Designing a minibinder for an Acidocella DUF937 protein

The target is a DUF937 domain-containing protein from Acidocella, or possibly one domain of it.

Target sequence: MSLFGNLSGLFTEFQSLQSNQLAGPLMNELSQHGIDGVDGLVDRFAQTGFGEHVGSWIGNGQNLPLDQDSIQRVLGQPVLQGLADKYGLDTSQVSAMLAQHLPGIIDHLTPGGQTPNGQTAADVQG

Starting binder sequence: SNMTIEEAIELLEYMIRQVLILIRGNAREYRINKALGEAGDEEAAREARKLARFLRQKRRLLRKLRRALREARRIAAQ

The two are predicted to dock like this:
Amino acid sequence: MSLFGNLSGLFTEFQSLQSNQLAGPLMNELSQHGIDGVDGLVDRFAQTGFGEHVGSWIGNGQNLPLDQDSIQRVLGQPVLQGLADKYGLDTSQVSAMLAQHLPGIIDHLTPGGQTPNGQTAADVQG
Amino acid sequence: SNMTIEEAIELLEYMIRQVLILIRGNAREYRINKALGEAGDEEAAREARKLARFLRQKRRLLRKLRRALREARRIAAQ
């Protein structure tokens, strides 16, 4: 198997593992802070001024990148500390990891361009 | 794909870093739940078995990623 054929399969396996492993602990920690499911997370992004970002992740276009400082503003220190404690990391490391992966997590959790409760890119960007 | 060998190395290094972060967290949770399970907490024992399965999956992927990274670096050095 060529390096690039093998790399594609590895990346697919990594993305699946990443989404499944990060999404669960994230959603569990969010629930402990009153943010319920994907819909609650999407609402949090909209409420903190990041509606365009989260809308791009729900929608069919390219995902807008999010930086580490923006993650801290959206989720807040208590959520980040809970995740940091769970993984044995500091909050800066968790913020960086989420900045990289959160767009993909939300994208995977919103098949068909909608949250479970029917929120769309238009709902959160407008 | 049209990816360069240097881009492939960067992607592999990135994936390895992320998998290691997840392994560290799972291993910490595993140790806690394993100890509680050995002390009689059956829910913790079930959680420890689940975490052990996840750790094996991640370690298998890490091994594959490291093998691919060694191959990519060998190609880049030619």
């Amino acid at each position: 198997m060529s390096l690039f054929g093998n790399l594609s399969g590895l990346f697919t396996e990594f993305q699946s593992l990443q989404s499944n492993q990060l999404a669960g602990p994230l959603m569990n920690e969010l629930s402990q802070h009153g943010i319920d499911g994907v819909d609650g997370l999407v609402d949090r992004f909209a409420q903190t001024g990041f509606g365009e970002h989260v809308g791009s992740w729900i929608g069919n276009g390219q995902n807008l990148p999010l930086d580490q400082d923006s993650i801290q503003r959206v989720l807040g220190q208590p959520v980040l500390q809970g995740l940091a404690d769970k993984y044995g990391l500091d909050t800066s490391q968790v913020s960086a990891m989420l900045a990289q992966h959160l767009p993909g997590i939300i994208d995977h959790l919103t098949p068909g361009g909608q949250t479970p409760n029917g929120q769309t890119a238009a709902d959160v960007q407008g | 794909s049209n990816m360069t060998i240097e881009e492939a190395i960067e992607l592999l290094e990135y994936m390895i870093r992320q998998v290691l972060i997840l392994i560290r967290g799972n291993a910490r949770e595993y140790r806690i739940n394993k100890a509680l399970g050995e002390a009689g907490d059956e829910e913790a024992a079930r959680e420890a078995r689940k975490l052990a399965r996840f750790l094996r999956q991640k370690r298998r992927l890490l091994r594959k990623l490291r093998r691919a990274l060694r191959e990519a670096r060998r190609i880049a050095a030619q």

Every structure and outcome here comes from computer prediction, and none from measurement.

1. How would Leu11→Asp, Arg28→Leu and Leu61→Tyr together change the interaction with the target? They are predicted to weaken it. In the parent, the best design so far, Leu11 on helix 1 lies against the target's Leu7 and Phe11, and Arg28 hydrogen-bonds to the backbone of its Asp85. Leu61, on helix 2, meets the target's Glu13 and Phe14. The mutant has no reliable modelled position on the target. Burying an aspartate among nonpolar groups is a plausible cause, but the lost hydrogen bond or the bulkier tyrosine could also contribute.

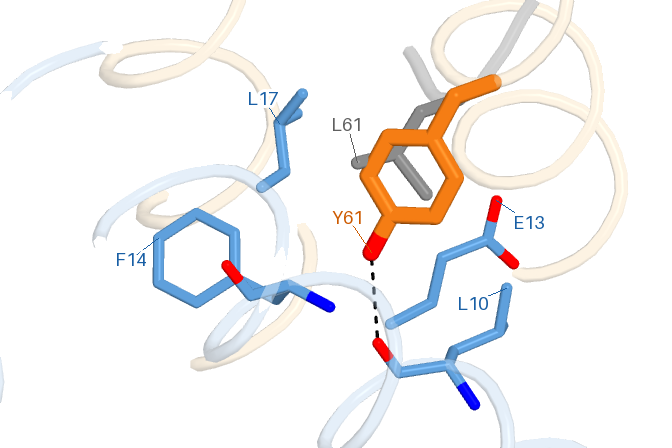
Leu61→Tyr beside the target's Leu10, Glu13, Phe14 and Leu17, with the old side chain gray, the new one orange and target residues blue. Each close-up shows one of several predicted models, with close polar atoms joined by dashes; a bond that most other predictions lack is treated as absent in the text.

2. Is Gln18→Arg predicted to improve on the parent? No, the two are roughly equal. On helix 1, arginine rests against the target's Phe14 just as glutamine did, presumably using the carbon stem both possess. Its charge finds no partner, and contacts from the binder's Ile21 and Phe54 slip away without apparent cost. The parent stays.

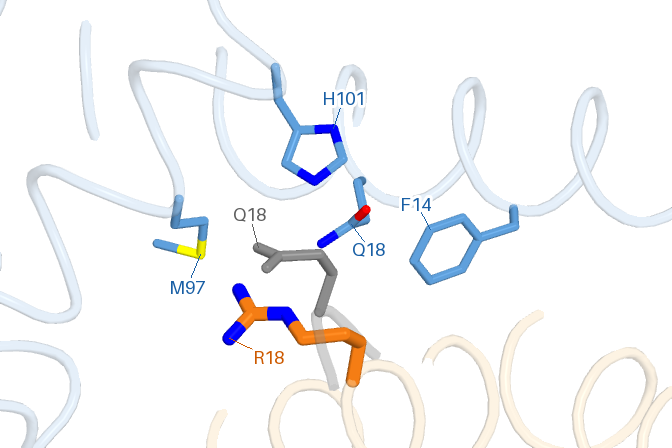
Gln18→Arg with the target's Phe14, Gln18, Met97 and His101.

3. Would Leu22→Met be a step backward for this binder? No, it is a predicted step forward. The leucine on helix 1 touched the target's Gln18, Leu22 and Tyr87, whereas methionine meets Phe14, Gln18 and Gln21. Elsewhere, the binder's Gln57 gains the target's Leu17, Phe54 shifts from Gln21 to Asn20, and Ile21 loses Leu89. A flexible, unbranched side chain may let the helices settle together more comfortably. This mutant becomes the parent.

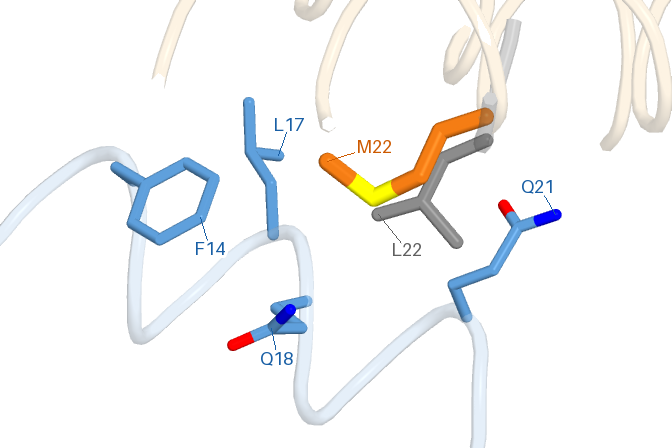
Leu22→Met near the target's Phe14, Leu17, Gln18 and Gln21, with the old binder overlaid on the new pose.

4. Gain, loss or no change from Met15→Asp, Ala68→Lys and Glu71→Ile? A large predicted loss, with no dependable bound arrangement. The parent's Met15, on helix 1, sits against the target's Phe11 and Phe14. On helix 2, Ala68 only grazes the target and Glu71 makes no lasting contact. Suspicion therefore falls mainly on the aspartate, which would have to shed water to face aromatic rings, although the swaps are not separated.

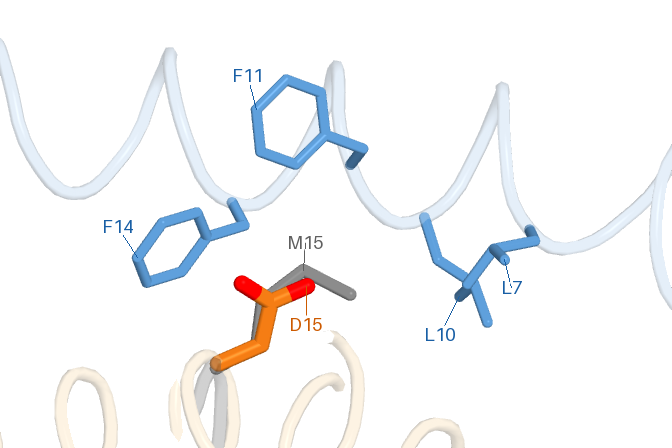
Met15→Asp, overlaid on the parent's pose, with the target's Leu7, Leu10, Phe11 and Phe14.

5. Suppose Gln18→Glu were introduced into the binder. What would happen to its predicted binding? Probably little at all. Glutamate keeps the contact with the target's Phe14 and adds a hydrogen bond to the target's Gln18, while the binder's Phe54 loses touch with Asn20. A new hydrogen bond may do little more than replace one made to water. The swap is not kept.

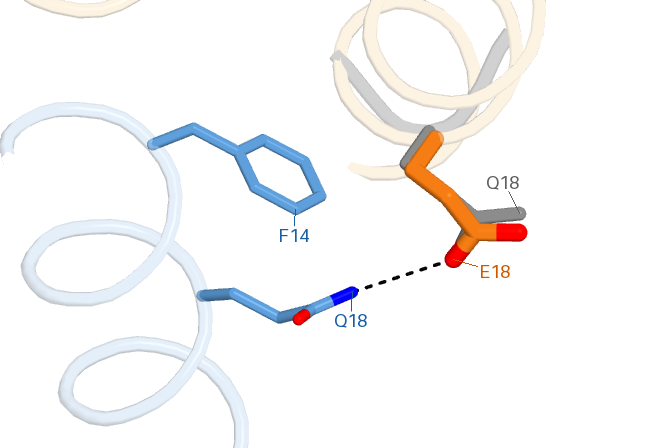
Gln18→Glu with the target's Phe14 and Gln18, the old binder overlaid on the new pose.

6. Would Gly25→Met make the binder better? Probably not; in the prediction it looks unchanged. Glycine on helix 1 has no side chain to offer, and methionine reaches the target's Tyr87. Other contacts reshuffle: the binder's Tyr14 gains Gln100, its Met22 trades Phe14 for Leu22, and its Lys58 loses a hydrogen bond to Gln21. Gains and losses may simply cancel, and the parent stands.

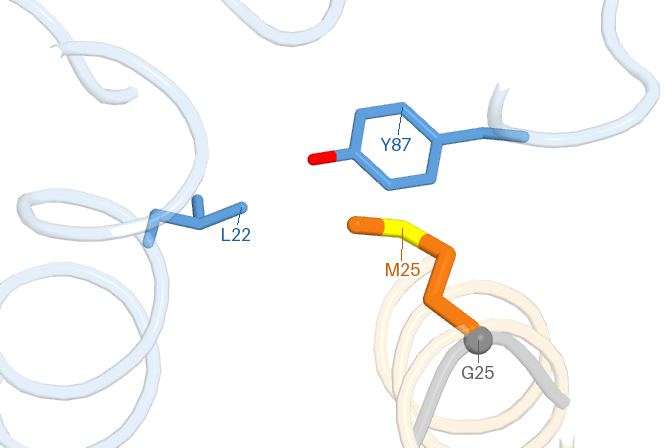
Gly25→Met with the target's Leu22 and Tyr87, the old binder overlaid on the new pose.

7. How would Met15→Lys, Asn26→Val and Gln57→Glu change the interaction? They are expected to weaken it greatly, and the mutant cannot be placed with confidence. In the parent, Asn26 on helix 1 only brushes the target's Gln21, and Gln57 on helix 2 leans on Leu17. Charges of both signs have now accompanied a large loss when replacing the binder's Met15. That suggests the target's Phe11 and Phe14 want a nonpolar neighbour, though other swaps came along both times.

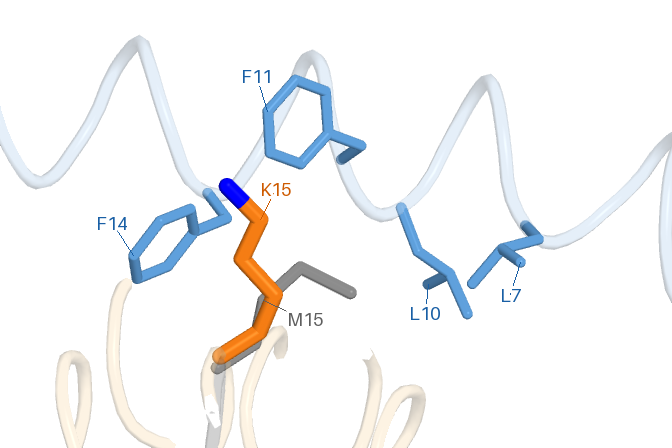
Met15→Lys, overlaid on the parent's pose, with the target's Leu7, Leu10, Phe11 and Phe14.

8. Is the combination of Gln18→Glu, Gly25→Met and Gln57→Glu predicted to beat the parent? Yes, by a wide margin. Where glutamine met only the target's Phe14, Glu18 also touches Met97 and His101, and hydrogen-bonds to the target's Gln18 and His101. Met25 covers Tyr87, while Glu57 keeps Leu17 and adds a hydrogen bond to Gln21. The first two swaps did little singly, and the third never appears alone, so either Glu57 matters greatly or the swaps cooperate. All three carry forward into the new parent.

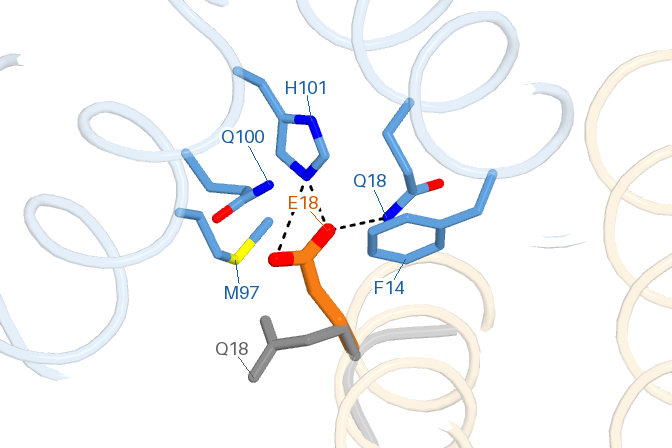
Gln18→Glu with the target's Phe14, Gln18, Met97, Gln100 and His101, the old binder overlaid on the new pose.

9. Would Phe54→Asn be a step backward? Yes, predicted binding worsens sharply. The ring on helix 2 lay against the target's Gln21, whereas the small, polar asparagine holds no steady contact. The effect spreads to helix 1, where Glu18 stops packing against the target's Met97 and His101, and Ile21 leaves Leu89. This lone swap suggests that the ring helps seat the whole binder, even beside a polar target residue.

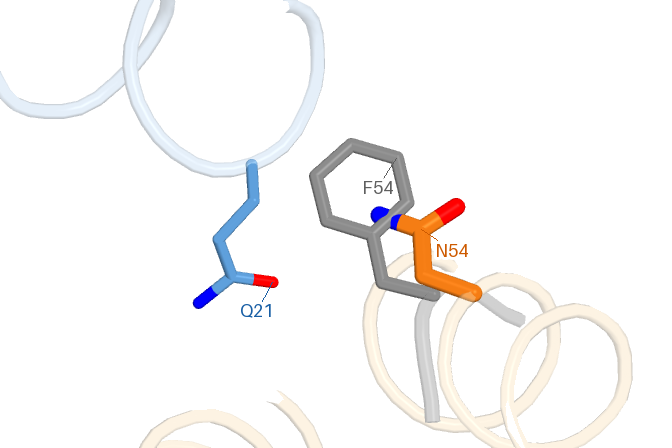
Phe54→Asn beside the target's Gln21.

10. Gain, loss or no change from Met3→Leu, Met22→Ile and Leu65→Lys? A heavy loss is predicted, and no trustworthy pose emerges. The parent's Met3, in a loop, touches the target's Phe4, and its Met22 now nestles among Gln18, Gln21, Leu22 and Met97. Leu65, on helix 2, meets the target's Leu10. Lysine would bring charge to that greasy contact, and isoleucine is less adaptable than methionine, but the blame cannot be divided.

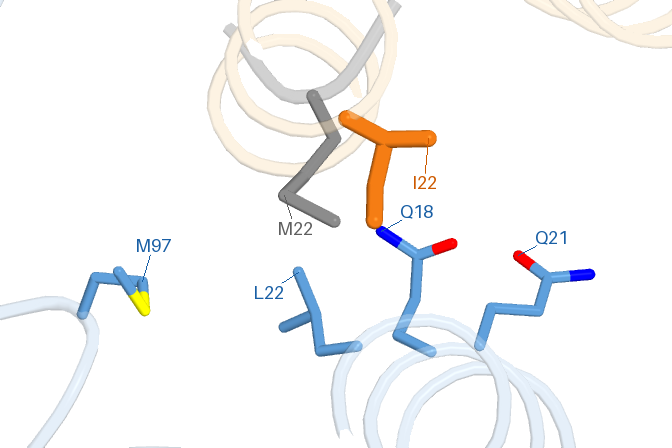
Met22→Ile with the target's Gln18, Gln21, Leu22 and Met97.

11. Suppose Glu18→Arg, Met22→Ile and Arg28→Phe were introduced. What would happen to binding? It is predicted to weaken a great deal, again with no credible placement. Arginine cannot accept hydrogen bonds as Glu18 can from the target's Gln18 and His101. Phenylalanine cannot donate the one that the parent's Arg28 gives to the backbone of the target's Lys86. Arginine at binder position 18 was harmless earlier, but that parent had no such bonds there to lose.

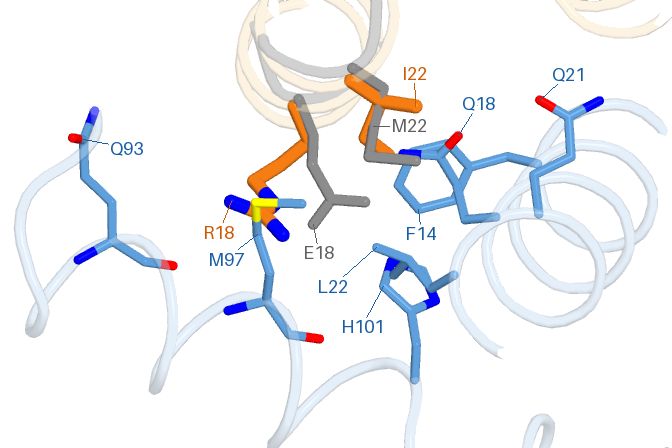
Glu18→Arg and Met22→Ile, overlaid on the parent's pose, with the target's Phe14, Gln18, Gln21, Leu22, Met97 and His101.

12. Would Met22→Asp, Phe54→Trp and Lys64→Glu make the binder better? Probably not; the modelled result looks far worse. Asp22 exchanges methionine's broad packing for a hydrogen bond to the target's Gln18, and the binder's Glu18 loses its own hydrogen bonds. Trp54 still meets the target's Gln21. On helix 2, Glu64 keeps Leu10 but turns a salt bridge with the target's Glu13 into a meeting of like charges. The binder's Arg60 pairs with Glu13 instead, apparently without making up the difference.

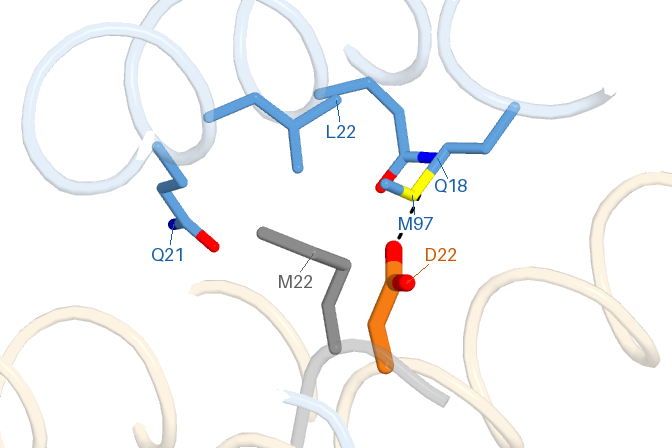
Met22→Asp with the target's Gln18, Gln21, Leu22 and Met97.

13. How would Glu18→Ala, Met22→Ile and Phe54→Ile change the interaction? The prediction is that they weaken it severely. Both isoleucines keep their predecessors' partners, but Ala18 retains only the target's Phe14 and makes no hydrogen bonds. The binder's Glu57 and Lys58 also lose their bonds to the target's Gln21. The vanished polar network is the most visible explanation, although touching the same residues need not mean that the isoleucines fit as well.

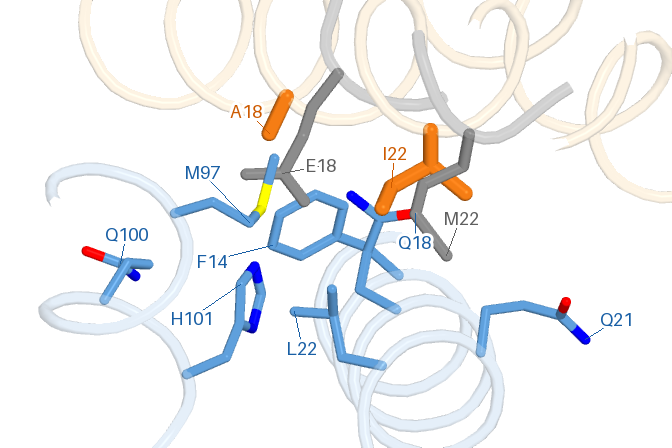
Glu18→Ala and Met22→Ile with the target's Phe14, Gln18, Gln21, Leu22, Met97 and His101.

14. Are Met22→Glu, Lys58→Pro and Ala72→Ser predicted to be an improvement? No, they are a long step backward. Glu22 keeps only the target's Gln21 among methionine's partners. Pro58 touches Leu17 but gives up lysine's hydrogen bonds to the target's Gln18 and Gln21, and proline may also distort helix 2, which would fit Phe54 losing its contact. Farther along that helix, Ser72 skims the target's Leu3 just as alanine did.

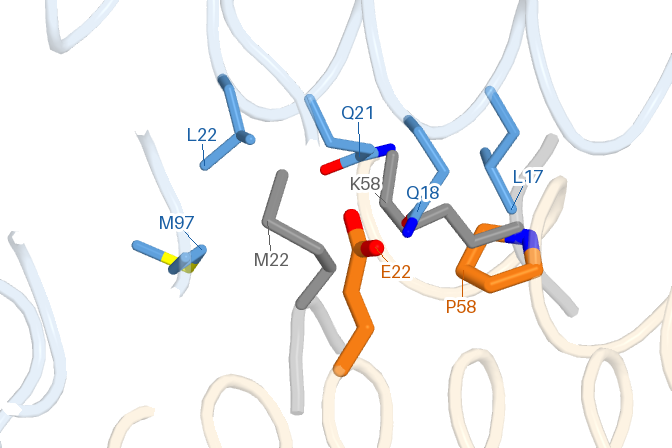
Met22→Glu and Lys58→Pro with the target's Leu17, Gln18, Gln21, Leu22 and Met97.

15. Would Ala8→Val, Leu55→Ile and Lys58→Asp be a step backward? No, the prediction moves forward. On helix 1, valine sits against the target's Phe4 and Leu7, which alanine hardly reached. Position 55 on helix 2 has no steady contact either way. Asp58 drops the bond to the target's Gln18 but keeps one to Gln21, and the binder's Asn26 now bonds to Gln21 too. Met3 and Glu18 in the binder lose some packing. Better filling of the nonpolar patch may help, though no swap is isolated, and all three enter the new parent.

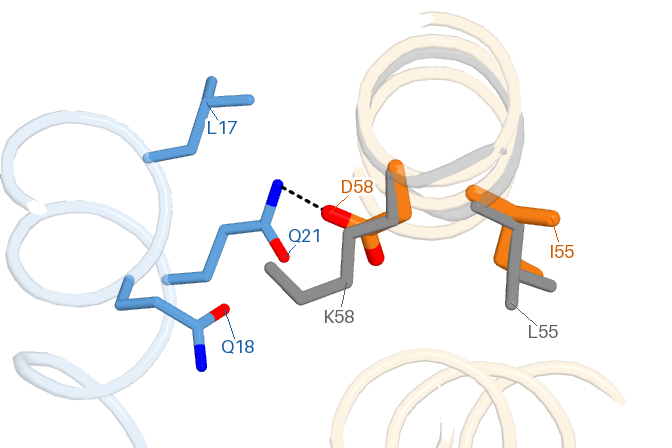
Lys58→Asp and Leu55→Ile with the target's Leu17, Gln18 and Gln21.

16. Gain, loss or no change from Asn26→Pro? A predicted loss. Proline scarcely reaches the target's Gln21, so asparagine's hydrogen bond disappears. The binder's Glu18 also loses its bond to the target's Gln18, and the binder's Met22 shifts from Gln21 toward Tyr87 and Met97. The cost could come from the missing bonds, from strain that proline puts on helix 1, or from both.

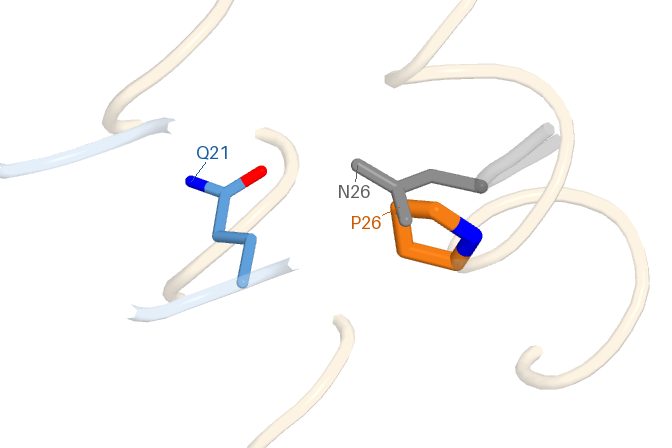
Asn26→Pro beside the target's Gln21.

17. Suppose Glu18→Ile, Arg28→Glu and Arg67→Glu were introduced. What would happen to binding? It is expected to fall steeply. Ile18 touches the target's Phe14 and His101 but cannot make glutamate's hydrogen bonds. Glu28 lies against the target's Lys86 and Tyr87 without arginine's backbone bond, and position 67 on helix 2 stays out of steady contact. A new bond from the binder's Glu29 to Tyr87 seems too little compensation.

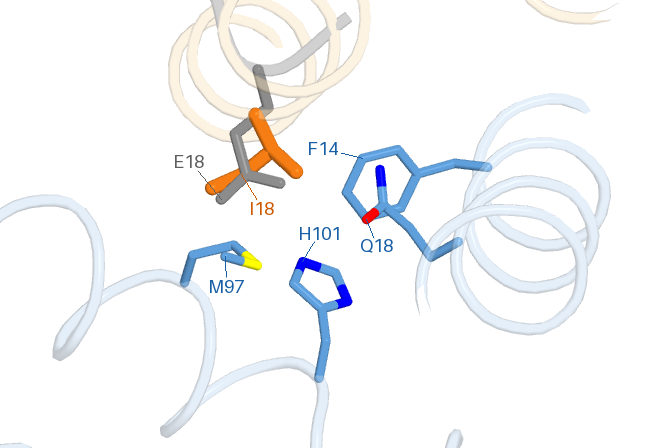
Glu18→Ile with the target's Phe14, Gln18, Met97 and His101.

18. Would Val8→Ala, Glu18→Ile and Glu57→Gln make the binder better? Probably not; it looks much worse in the prediction. Ala8 draws back from the target's Phe4 and Leu7, and Gln57 trades contact with Leu17 for a hydrogen bond to Gln21. Ile18 meets the target's Phe14 and Met97, again without bonds to its Gln18 and His101. Every replacement of Glu18 has accompanied a large loss, which points to those bonds, although other swaps were always present.

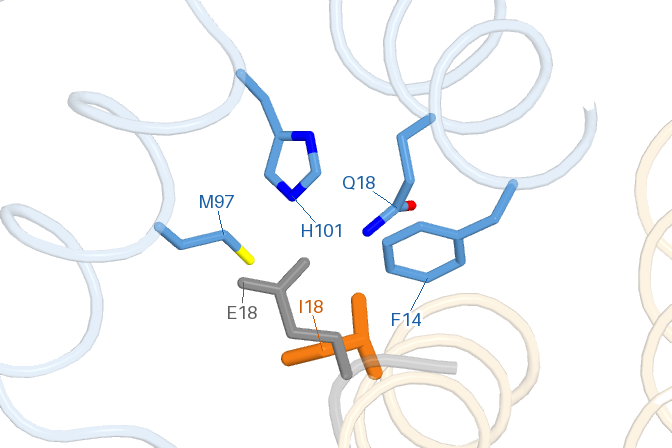
Glu18→Ile alongside the target's Phe14, Gln18, Met97 and His101.

The best design overall is mutant 15, which is predicted to bind far better than the starting binder and has a confidently modelled interface. It carries Ala8→Val, Gln18→Glu, Leu22→Met, Gly25→Met, Leu55→Ile, Gln57→Glu and Lys58→Asp.

Final binder sequence: SNMTIEEVIELLEYMIREVLIMIRMNAREYRINKALGEAGDEEAAREARKLARFIREDRRLLRKLRRALREARRIAAQ

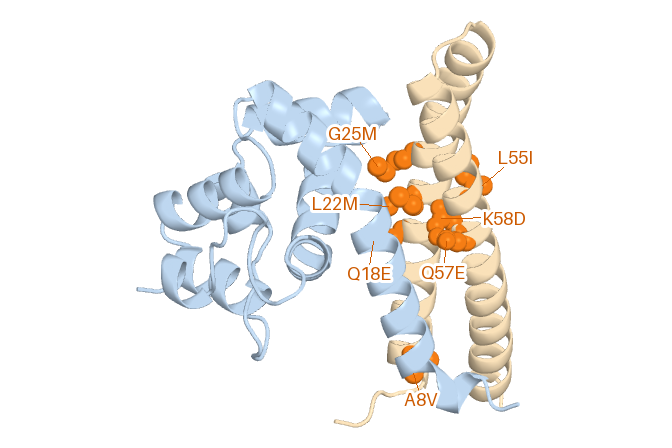
The whole final complex, with the target pale blue, the binder pale orange and side chains that differ from the start as orange spheres.

What, then, does this target want from a binder? The predictions favor a nonpolar face against its Phe4, Leu7, Leu10, Phe11 and Phe14, supplied by the binder's Val8, Leu11, Met15, Leu61 and Leu65. They favor flexible methionine at binder position 22 and a bulky side chain such as phenylalanine at 54, the two choices best supported by single swaps. Met25, against the target's Tyr87, is favored in company with Glu18 and Glu57.

Around that core, the predictions favor well-placed polar groups. The binder's Glu18 bonds to the target's Gln18 and His101, Asn26 and Asp58 to its Gln21, and Arg28 to the backbone of its Lys86, while Lys64 pairs with its Glu13. They disfavor charge at binder positions 11, 15, 22 and 65, an acid facing the target's Glu13, removal of the hydrogen-bonding groups at binder positions 18 and 28, and proline within either helix. Most of those warnings rest on mutants with several swaps, so they remain inferences.